Client: The target is a peptidase S24/S26A/S26B/S26C domain-containing protein from unclassified Elusimicrobiota.

Target sequence, possibly a single domain: MKSGVEAFRLEGASMFPVFKPGGVVFVLSCSPHTSAFSLSAGDCAVYEFEGRTLLHRVVKAGAAGACFSDDAGRIKPHYVPWSAVRGKVVSRNPFAGGLAGFVYSRGRSLVFPLLNFLGLLPVQ

Starting antibody Fv, numbered sequentially along each chain: VH: EVQLVESGGGVVQPGRSLRLSCAASEFTFSKHQMHWVRQAPGKGLEWVALIWYDGKDKYYADSVKGRFTISRDNSKNTLYLQMNSLRAEDTAVYYCARDKYDPTSPDFVMDVWGQGTTVTVSS VL: EIVMTQSPAFMSATPGDKVNISCKASQDVRDFLNWYQQKPGEAAIFIIQEATILNPGISPRFSGSGYGTDFTLTINNIESEDAAYYFCLQTDKVPFTFGGGTKVEIK

Predicted complex (target, then binder):
Amino acid sequence: MKSGVEAFRLEGASMFPVFKPGGVVFVLSCSPHTSAFSLSAGDCAVYEFEGRTLLHRVVKAGAAGACFSDDAGRIKPHYVPWSAVRGKVVSRNPFAGGLAGFVYSRGRSLVFPLLNFLGLLPVQ
Amino acid sequence: EVQLVESGGGVVQPGRSLRLSCAASEFTFSKHQMHWVRQAPGKGLEWVALIWYDGKDKYYADSVKGRFTISRDNSKNTLYLQMNSLRAEDTAVYYCARDKYDPTSPDFVMDVWGQGTTVTVSS
Amino acid sequence: EIVMTQSPAFMSATPGDKVNISCKASQDVRDFLNWYQQKPGEAAIFIIQEATILNPGISPRFSGSGYGTDFTLTINNIESEDAAYYFCLQTDKVPFTFGGGTKVEIK
């Protein structure tokens, strides 16, 4: 497999704090001559959806695409075909992918409201 | 009620072509992925093809890849299967099937099936 | 391609019996496993998705279990209308593949 690396500037806070607004993320894409992405639950990807370029987390990967959701819970989960995926996010942040990312994303809904109430989160 | 009605089956010689149609009614056709499934006489079910709701992504069983083309016309609520270079082993009842609409799930579930149309390939 | 092996190929049951049908995948398919019922001369109908989730229109006598490679369809308190072929289908990888089917007769 031949893959390229592409950089994207993130707008908005839908993936805060793992990806900060205004930050740059790097995406590993497949060459047009190779097979489908190796994305699993917890990974993040950049993809095209309804005319927009989005970065969100894989909830569950299937045979022909994946269901994506944002960590902030601001966008309804949605199913995206593999042909619309630009690439897999690569990051040194351990919560940007894999099992750690999956566990973090699931646990975030229990913890973030408490942290916000206590004033421990950045205002966006 | 939701209906799928297949047509276009018949008896043809090996090497010839047929085009199957599936007319959909009583649901929003353009929201659903669609499948073709076939069943040879006295045999089990074989998945044949899948098309995405917008017609852009298509998948095939290895046994038909390169010979069959799935397509759809959302303005006519119709699913098609173009079958070229037909072989004796393509003899079967061909069903169209609707995939369950669920934009939050990557699973595929054939929740409504048509009655089928029979294709016989023989000399 | 993932081979789905059903057993038994055929069984005969008495009304009121509990029936188990096995489906084994040649590779891990996680929970991407459907069950379908097909009566002779008819199209199939959908019974279970994601190995365990019952179609709301189907009798709660039907249930499914399993994950990965080993799956079971269970019919509790079997009735005469349950006489049919039963097929599992994996949808984890293209091409999607059916099991060979299990014919259930009611005495």

Consultant: All the structures and binding outcomes here are computed predictions, not measurements.

Client: Does heavy-chain Y59R + light-chain F32Y bind more tightly than the starting sequence?

Consultant: No, predicted binding is far weaker. Originally, heavy-chain Tyr59 in CDR-H2 rests against target Ala64, and light-chain Phe32 in CDR-L1 against target Lys60 and Gly62. The variant has no reliable placement on the target, and neither change can be blamed alone. The start remains the parent sequence.

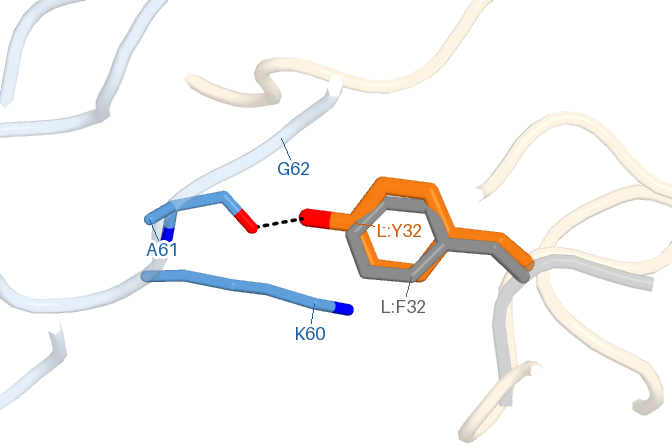
Light-chain F32Y, with the old side chain gray, the new one orange, and target Lys60, Ala61 and Gly62 blue. Here and below, any dashes link polar atoms that lie close in one sampled model; the text follows the consensus of the predictions, so the two can differ.

Client: Is light-chain T91S tolerated without loss of affinity?

Consultant: Yes, predicted affinity is about the same. Threonine and serine at this CDR-L3 position both just graze target Ala63, so the lost methyl group probably contributes little. The parent sequence stays.

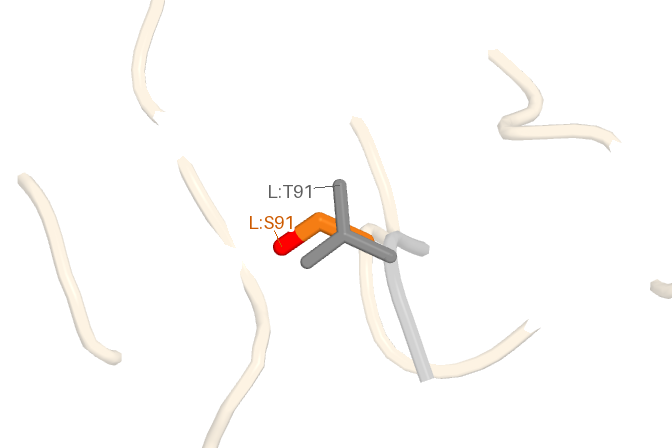
Light-chain T91S, with no target residue near enough to draw.

Client: Would heavy-chain S105W + light-chain D31G bind any differently?

Consultant: Yes, far more weakly in the prediction, so both are dropped. Heavy-chain Ser105 in CDR-H3 only brushes target Cys67 and Tyr79, while light-chain Asp31 in CDR-L1 forms a salt bridge with target Lys60. Glycine cannot supply that charge and tryptophan may crowd the site, but no dependable bound structure emerges to distinguish these explanations.

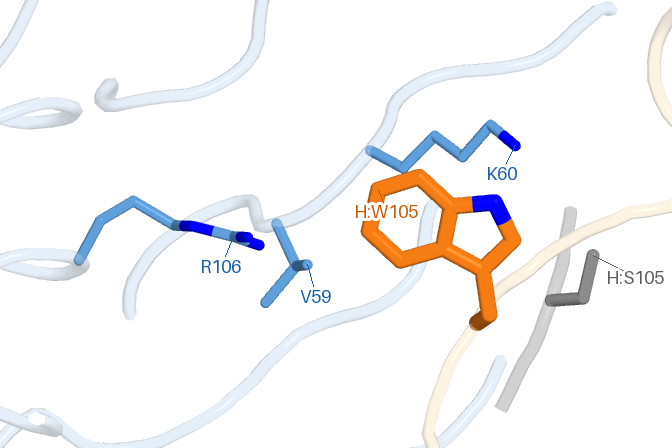
Heavy-chain S105W with target Val59, Lys60 and Arg106.

Client: Which direction does binding move with light-chain V94F?

Consultant: Upward, as modelled. Valine in CDR-L3 scarcely reaches target Ala63, whereas phenylalanine lies against both Ala63 and Ala64. These small alanines plausibly offer a nonpolar patch that a ring covers better. The gain comes despite heavy-chain Thr104 losing its packing against target Pro77, and heavy-chain Phe108 against target Tyr79. This design becomes the parent sequence.

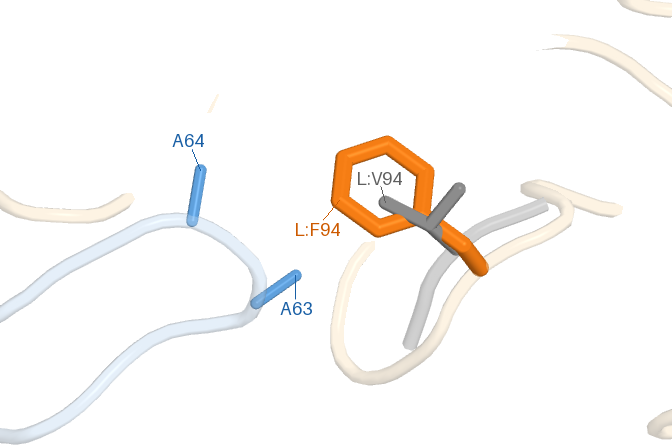
Light-chain V94F with target Ala63 and Ala64.

Client: Does heavy-chain D57T bind more tightly than that parent sequence?

Consultant: No, computed binding is weaker. Aspartate in CDR-H2 hydrogen-bonds to target Ser83, which threonine hardly contacts. The carboxylate seems better placed to accept a bond from the serine, and it stays.

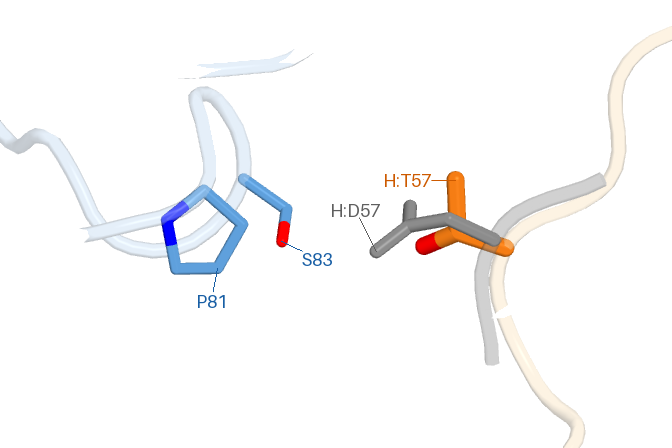
Heavy-chain D57T with target Pro81 and Ser83.

Client: Is light-chain F32R tolerated?

Consultant: No, predicted affinity falls. Phenylalanine's packing against target Lys60 and Gly62 gives way to a hydrogen bond with the backbone of target Ala61, and arginine's positive charge sits close to that of Lys60. Repulsion and lost packing probably outweigh the new bond, even though heavy-chain Thr104 and Phe108 regain their contacts with target Pro77 and Tyr79. Phenylalanine is retained.

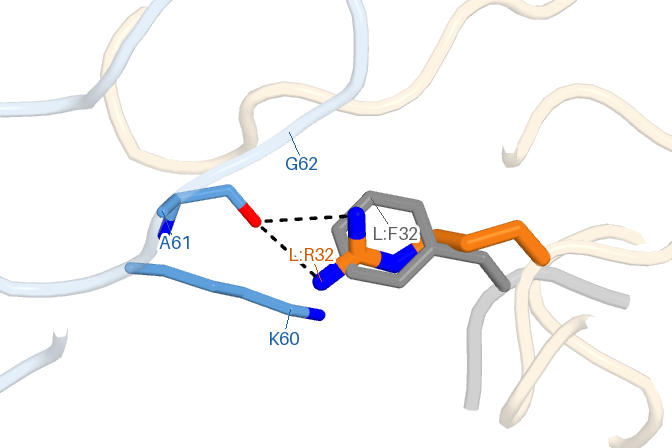
Light-chain F32R with target Lys60, Ala61 and Gly62.

Client: Would heavy-chain P103M make any difference to binding?

Consultant: Essentially none is predicted. Both residues at this CDR-H3 position form a backbone-to-backbone hydrogen bond with target Tyr79. Methionine also nestles against target Phe49, His78 and Tyr79, and the contacts do not explain why that brings no benefit. The parent sequence keeps proline.

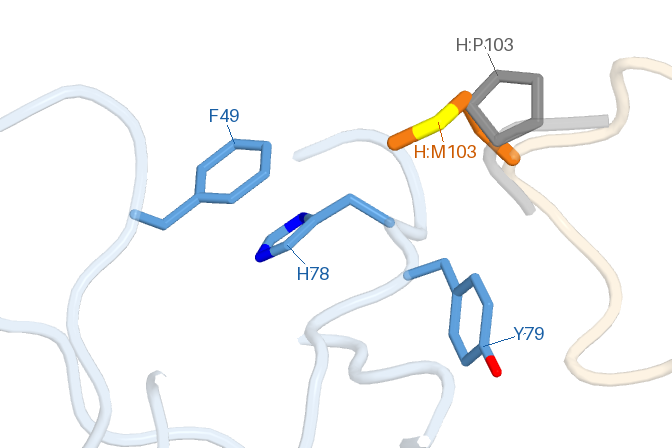
Heavy-chain P103M with target Phe49, His78 and Tyr79.

Client: Which way does binding go with heavy-chain T104G?

Consultant: Nowhere; the prediction stays flat. This CDR-H3 residue only skims target Cys67 and Pro77 either way, suggesting that its side chain matters little in this parent sequence. The change is not kept.

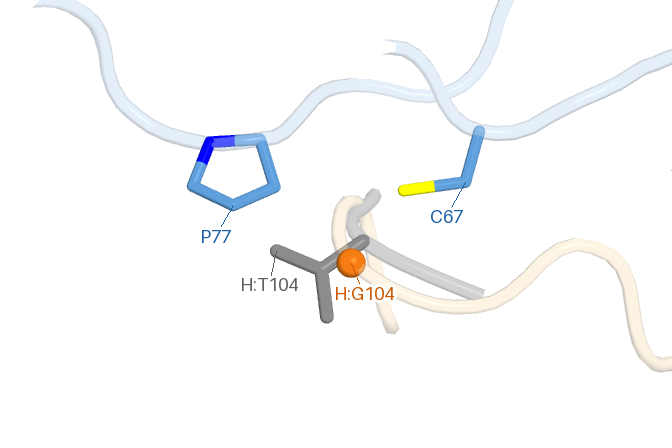
Heavy-chain T104G with target Cys67 and Pro77.

Client: Does the light-chain R30K design bind more tightly?

Consultant: No, it is expected to bind more weakly. Arginine in CDR-L1 hydrogen-bonds to the backbone of target Ala61, while lysine makes no lasting contact. The charge is preserved, so arginine's reach and guanidinium group are probably what count. A new salt bridge between heavy-chain Asp107 and target Lys60 does not compensate, and arginine stays.

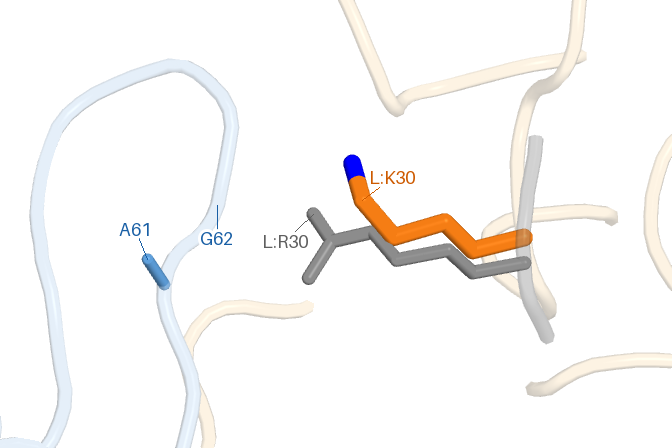
Light-chain R30K with target Ala61 and Gly62.

Client: Can the parent sequence take heavy-chain S105V + light-chain R30K without losing affinity?

Consultant: No, modelled affinity drops. At heavy-chain 105, serine grazes target Tyr79, and valine only grazes Tyr79 and Cys67. The light-chain lysine again loses the bond to target Ala61. Since R30K is unfavorable alone, it probably explains this loss too. Neither change is carried forward.

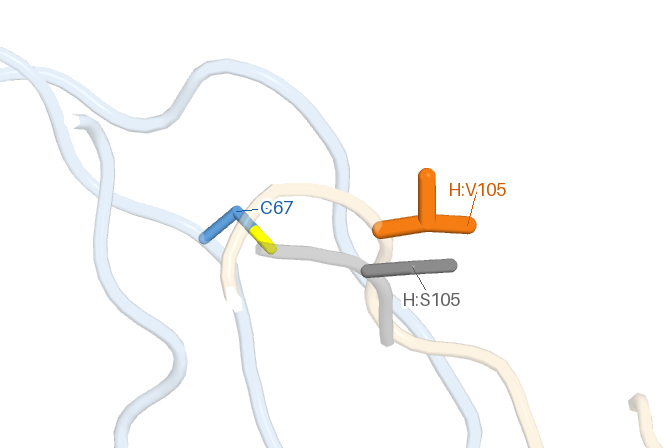
Heavy-chain S105V with target Cys67.

Client: Would heavy-chain D99R alter binding?

Consultant: Yes, it is predicted to strengthen it. Aspartate at this CDR-H3 position has no persistent contact with the target, whereas arginine lies against target Tyr79. Its long side chain and flat, positive tip suit an aromatic ring. Heavy-chain Thr104 also settles back against target Pro77, and heavy-chain Phe108 against target Tyr79, which may help. The parent sequence now carries this change alongside light-chain V94F.

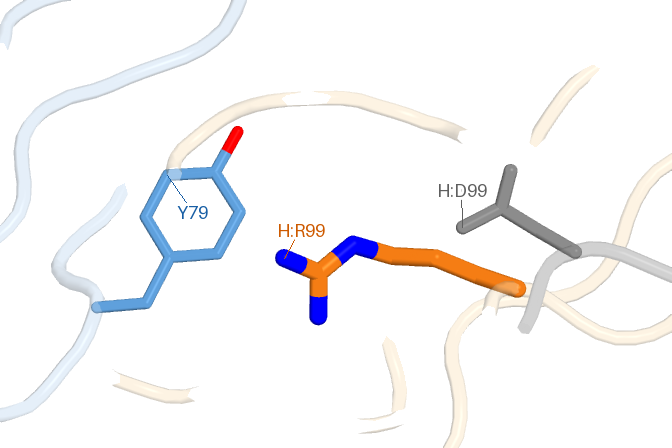
Heavy-chain D99R with target Tyr79.

Client: Where does binding move with heavy-chain D57E?

Consultant: It stays about level in the prediction. Glutamate preserves the hydrogen bond to target Ser83 and adds packing against Pro81. Taken with D57T, this suggests that a carboxylate reaching the serine matters more than exact side-chain length. Aspartate remains.

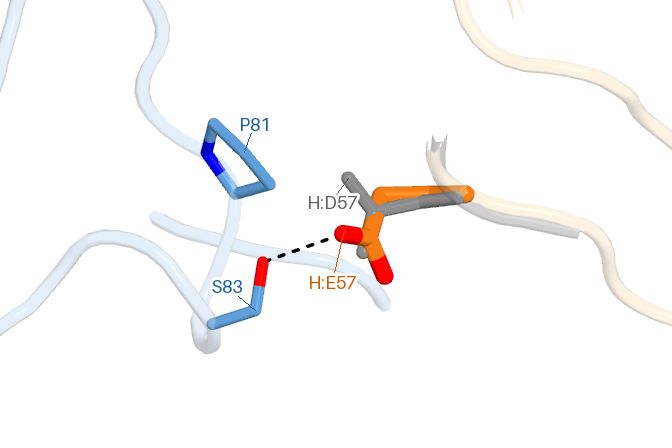
Heavy-chain D57E with target Pro81 and Ser83.

Client: Does heavy-chain D54N+S105F bind more tightly than the parent sequence?

Consultant: Yes, computed binding is tighter, and both changes join the parent sequence. Heavy-chain Asp54 in CDR-H2 has no stable contact, while asparagine lightly touches target Pro81 and Ser83. Heavy-chain Phe105, like serine, only brushes target Cys67 and Tyr79.

Elsewhere, heavy-chain Tyr53 gains a hydrogen bond to the backbone of target Tyr79, and heavy-chain Pro103 gains packing against target Pro77, while light-chain Phe96 loses its packing against target Ala63. The benefit may therefore come from the loops resettling, but it cannot be assigned to either change.

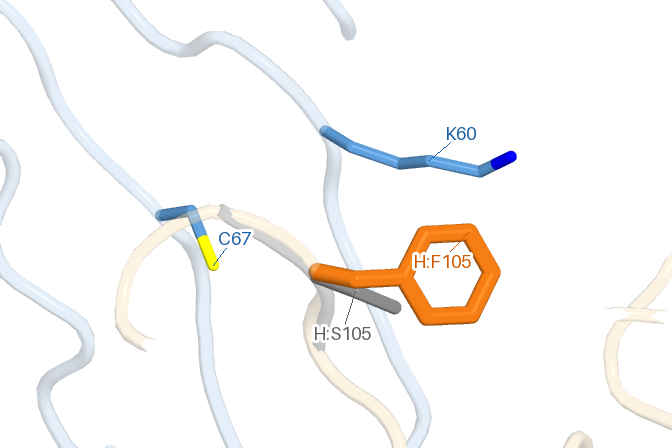
Heavy-chain S105F with target Lys60 and Cys67.

Client: Is heavy-chain Y53P+P106S tolerated?

Consultant: No, predicted affinity falls sharply. Proline at heavy-chain 53 in CDR-H2 loses the bond to the backbone of target Tyr79. In CDR-H3, heavy-chain Pro106 fits against target Lys60, Ala61, Gly62, Cys67 and Tyr79. Serine keeps only the Tyr79 part of that packing, though it preserves the backbone hydrogen bond to Tyr79 and adds one to the backbone of Lys60.

Heavy-chain Pro103 also trades its packing against target Pro77 for a backbone bond with Tyr79. Lost nonpolar contact and the missing heavy-chain Tyr53 bond are both plausible causes. Neither change is kept.

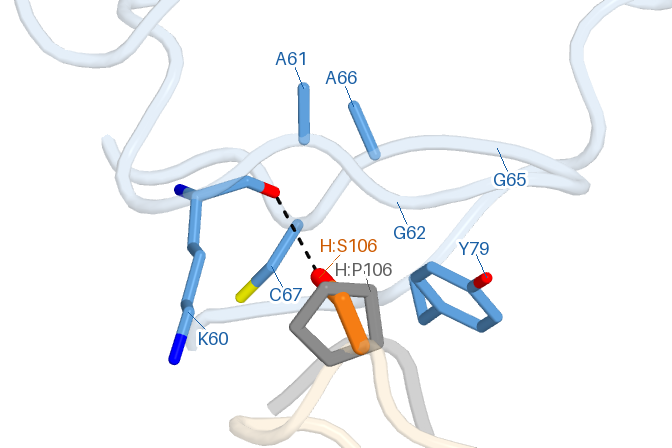
Heavy-chain P106S with target residues including Lys60, Ala61, Gly62, Cys67 and Tyr79.

Client: Would light-chain T91S affect binding in the current parent sequence?

Consultant: No, modelled binding is again essentially unchanged. Both residues remain at the fringe of target Ala63, so the intervening changes seem to give this position no new role. Threonine stays.

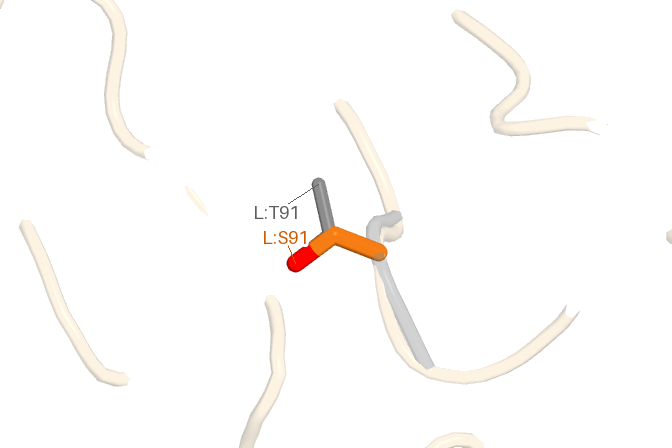
Light-chain T91S, with no target residue within drawing distance.

Client: Which direction does binding take with heavy-chain N54F+P106K?

Consultant: Steeply downward in the prediction, so both are set aside. In the parent sequence, heavy-chain Asn54 skims target Pro81 and Ser83, while heavy-chain Pro106 has its broad packing and its bond to target Tyr79. The variant cannot be placed with confidence, so its contacts are unknown. Lysine might fit poorly and repel target Lys60, but the phenylalanine could also be responsible.

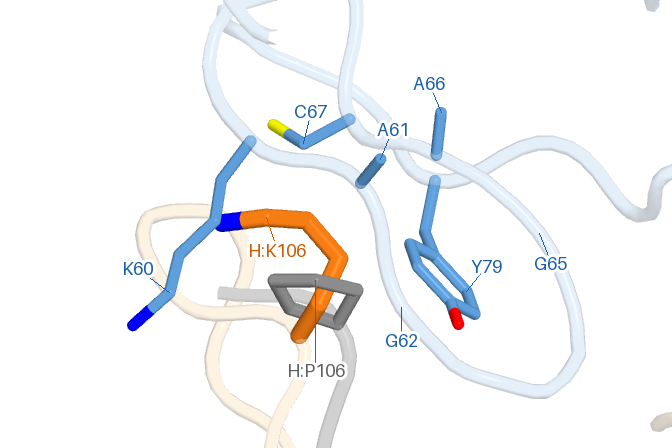
Heavy-chain P106K with target residues including Lys60, Gly62, Cys67 and Tyr79.

Client: Which design is best overall?

Consultant: The one with heavy-chain D54N+D99R+S105F and light-chain V94F. It is predicted to bind far better than the start, with moderate confidence in the modelled interface.

Its sequence: VH: EVQLVESGGGVVQPGRSLRLSCAASEFTFSKHQMHWVRQAPGKGLEWVALIWYNGKDKYYADSVKGRFTISRDNSKNTLYLQMNSLRAEDTAVYYCARRKYDPTFPDFVMDVWGQGTTVTVSS VL: EIVMTQSPAFMSATPGDKVNISCKASQDVRDFLNWYQQKPGEAAIFIIQEATILNPGISPRFSGSGYGTDFTLTINNIESEDAAYYFCLQTDKFPFTFGGGTKVEIK

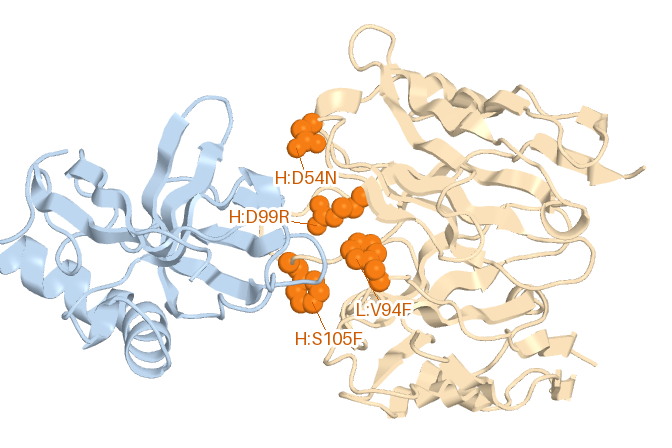
The whole final complex, with the target pale blue, the binder pale orange, and side chains that differ from the start as orange spheres.

Client: What does this target want from a binder?

Consultant: The predictions favor surrounding target Tyr79 with heavy-chain Trp52, Arg99, Pro106 and Phe108, with heavy-chain Tyr53 bonding to its backbone. They favor aromatic cover over target Ala63 and Ala64, notably from light-chain Phe94, with heavy-chain Tyr59 also against Ala64. For target Ser83, either acidic residue serves at heavy-chain 57. Around target Lys60 to Gly62, the favored design uses light-chain Arg30 for a backbone hydrogen bond, Asp31 for a salt bridge and Phe32 for packing.

Light-chain 91 and heavy-chain 103 and 104 accept the changes tried without predicted gain. The predictions argue against lysine at light-chain 30, a positive charge at light-chain 32 and threonine at heavy-chain 57. They also suggest leaving heavy-chain Pro106 in place, although both designs that replace it carry a second change.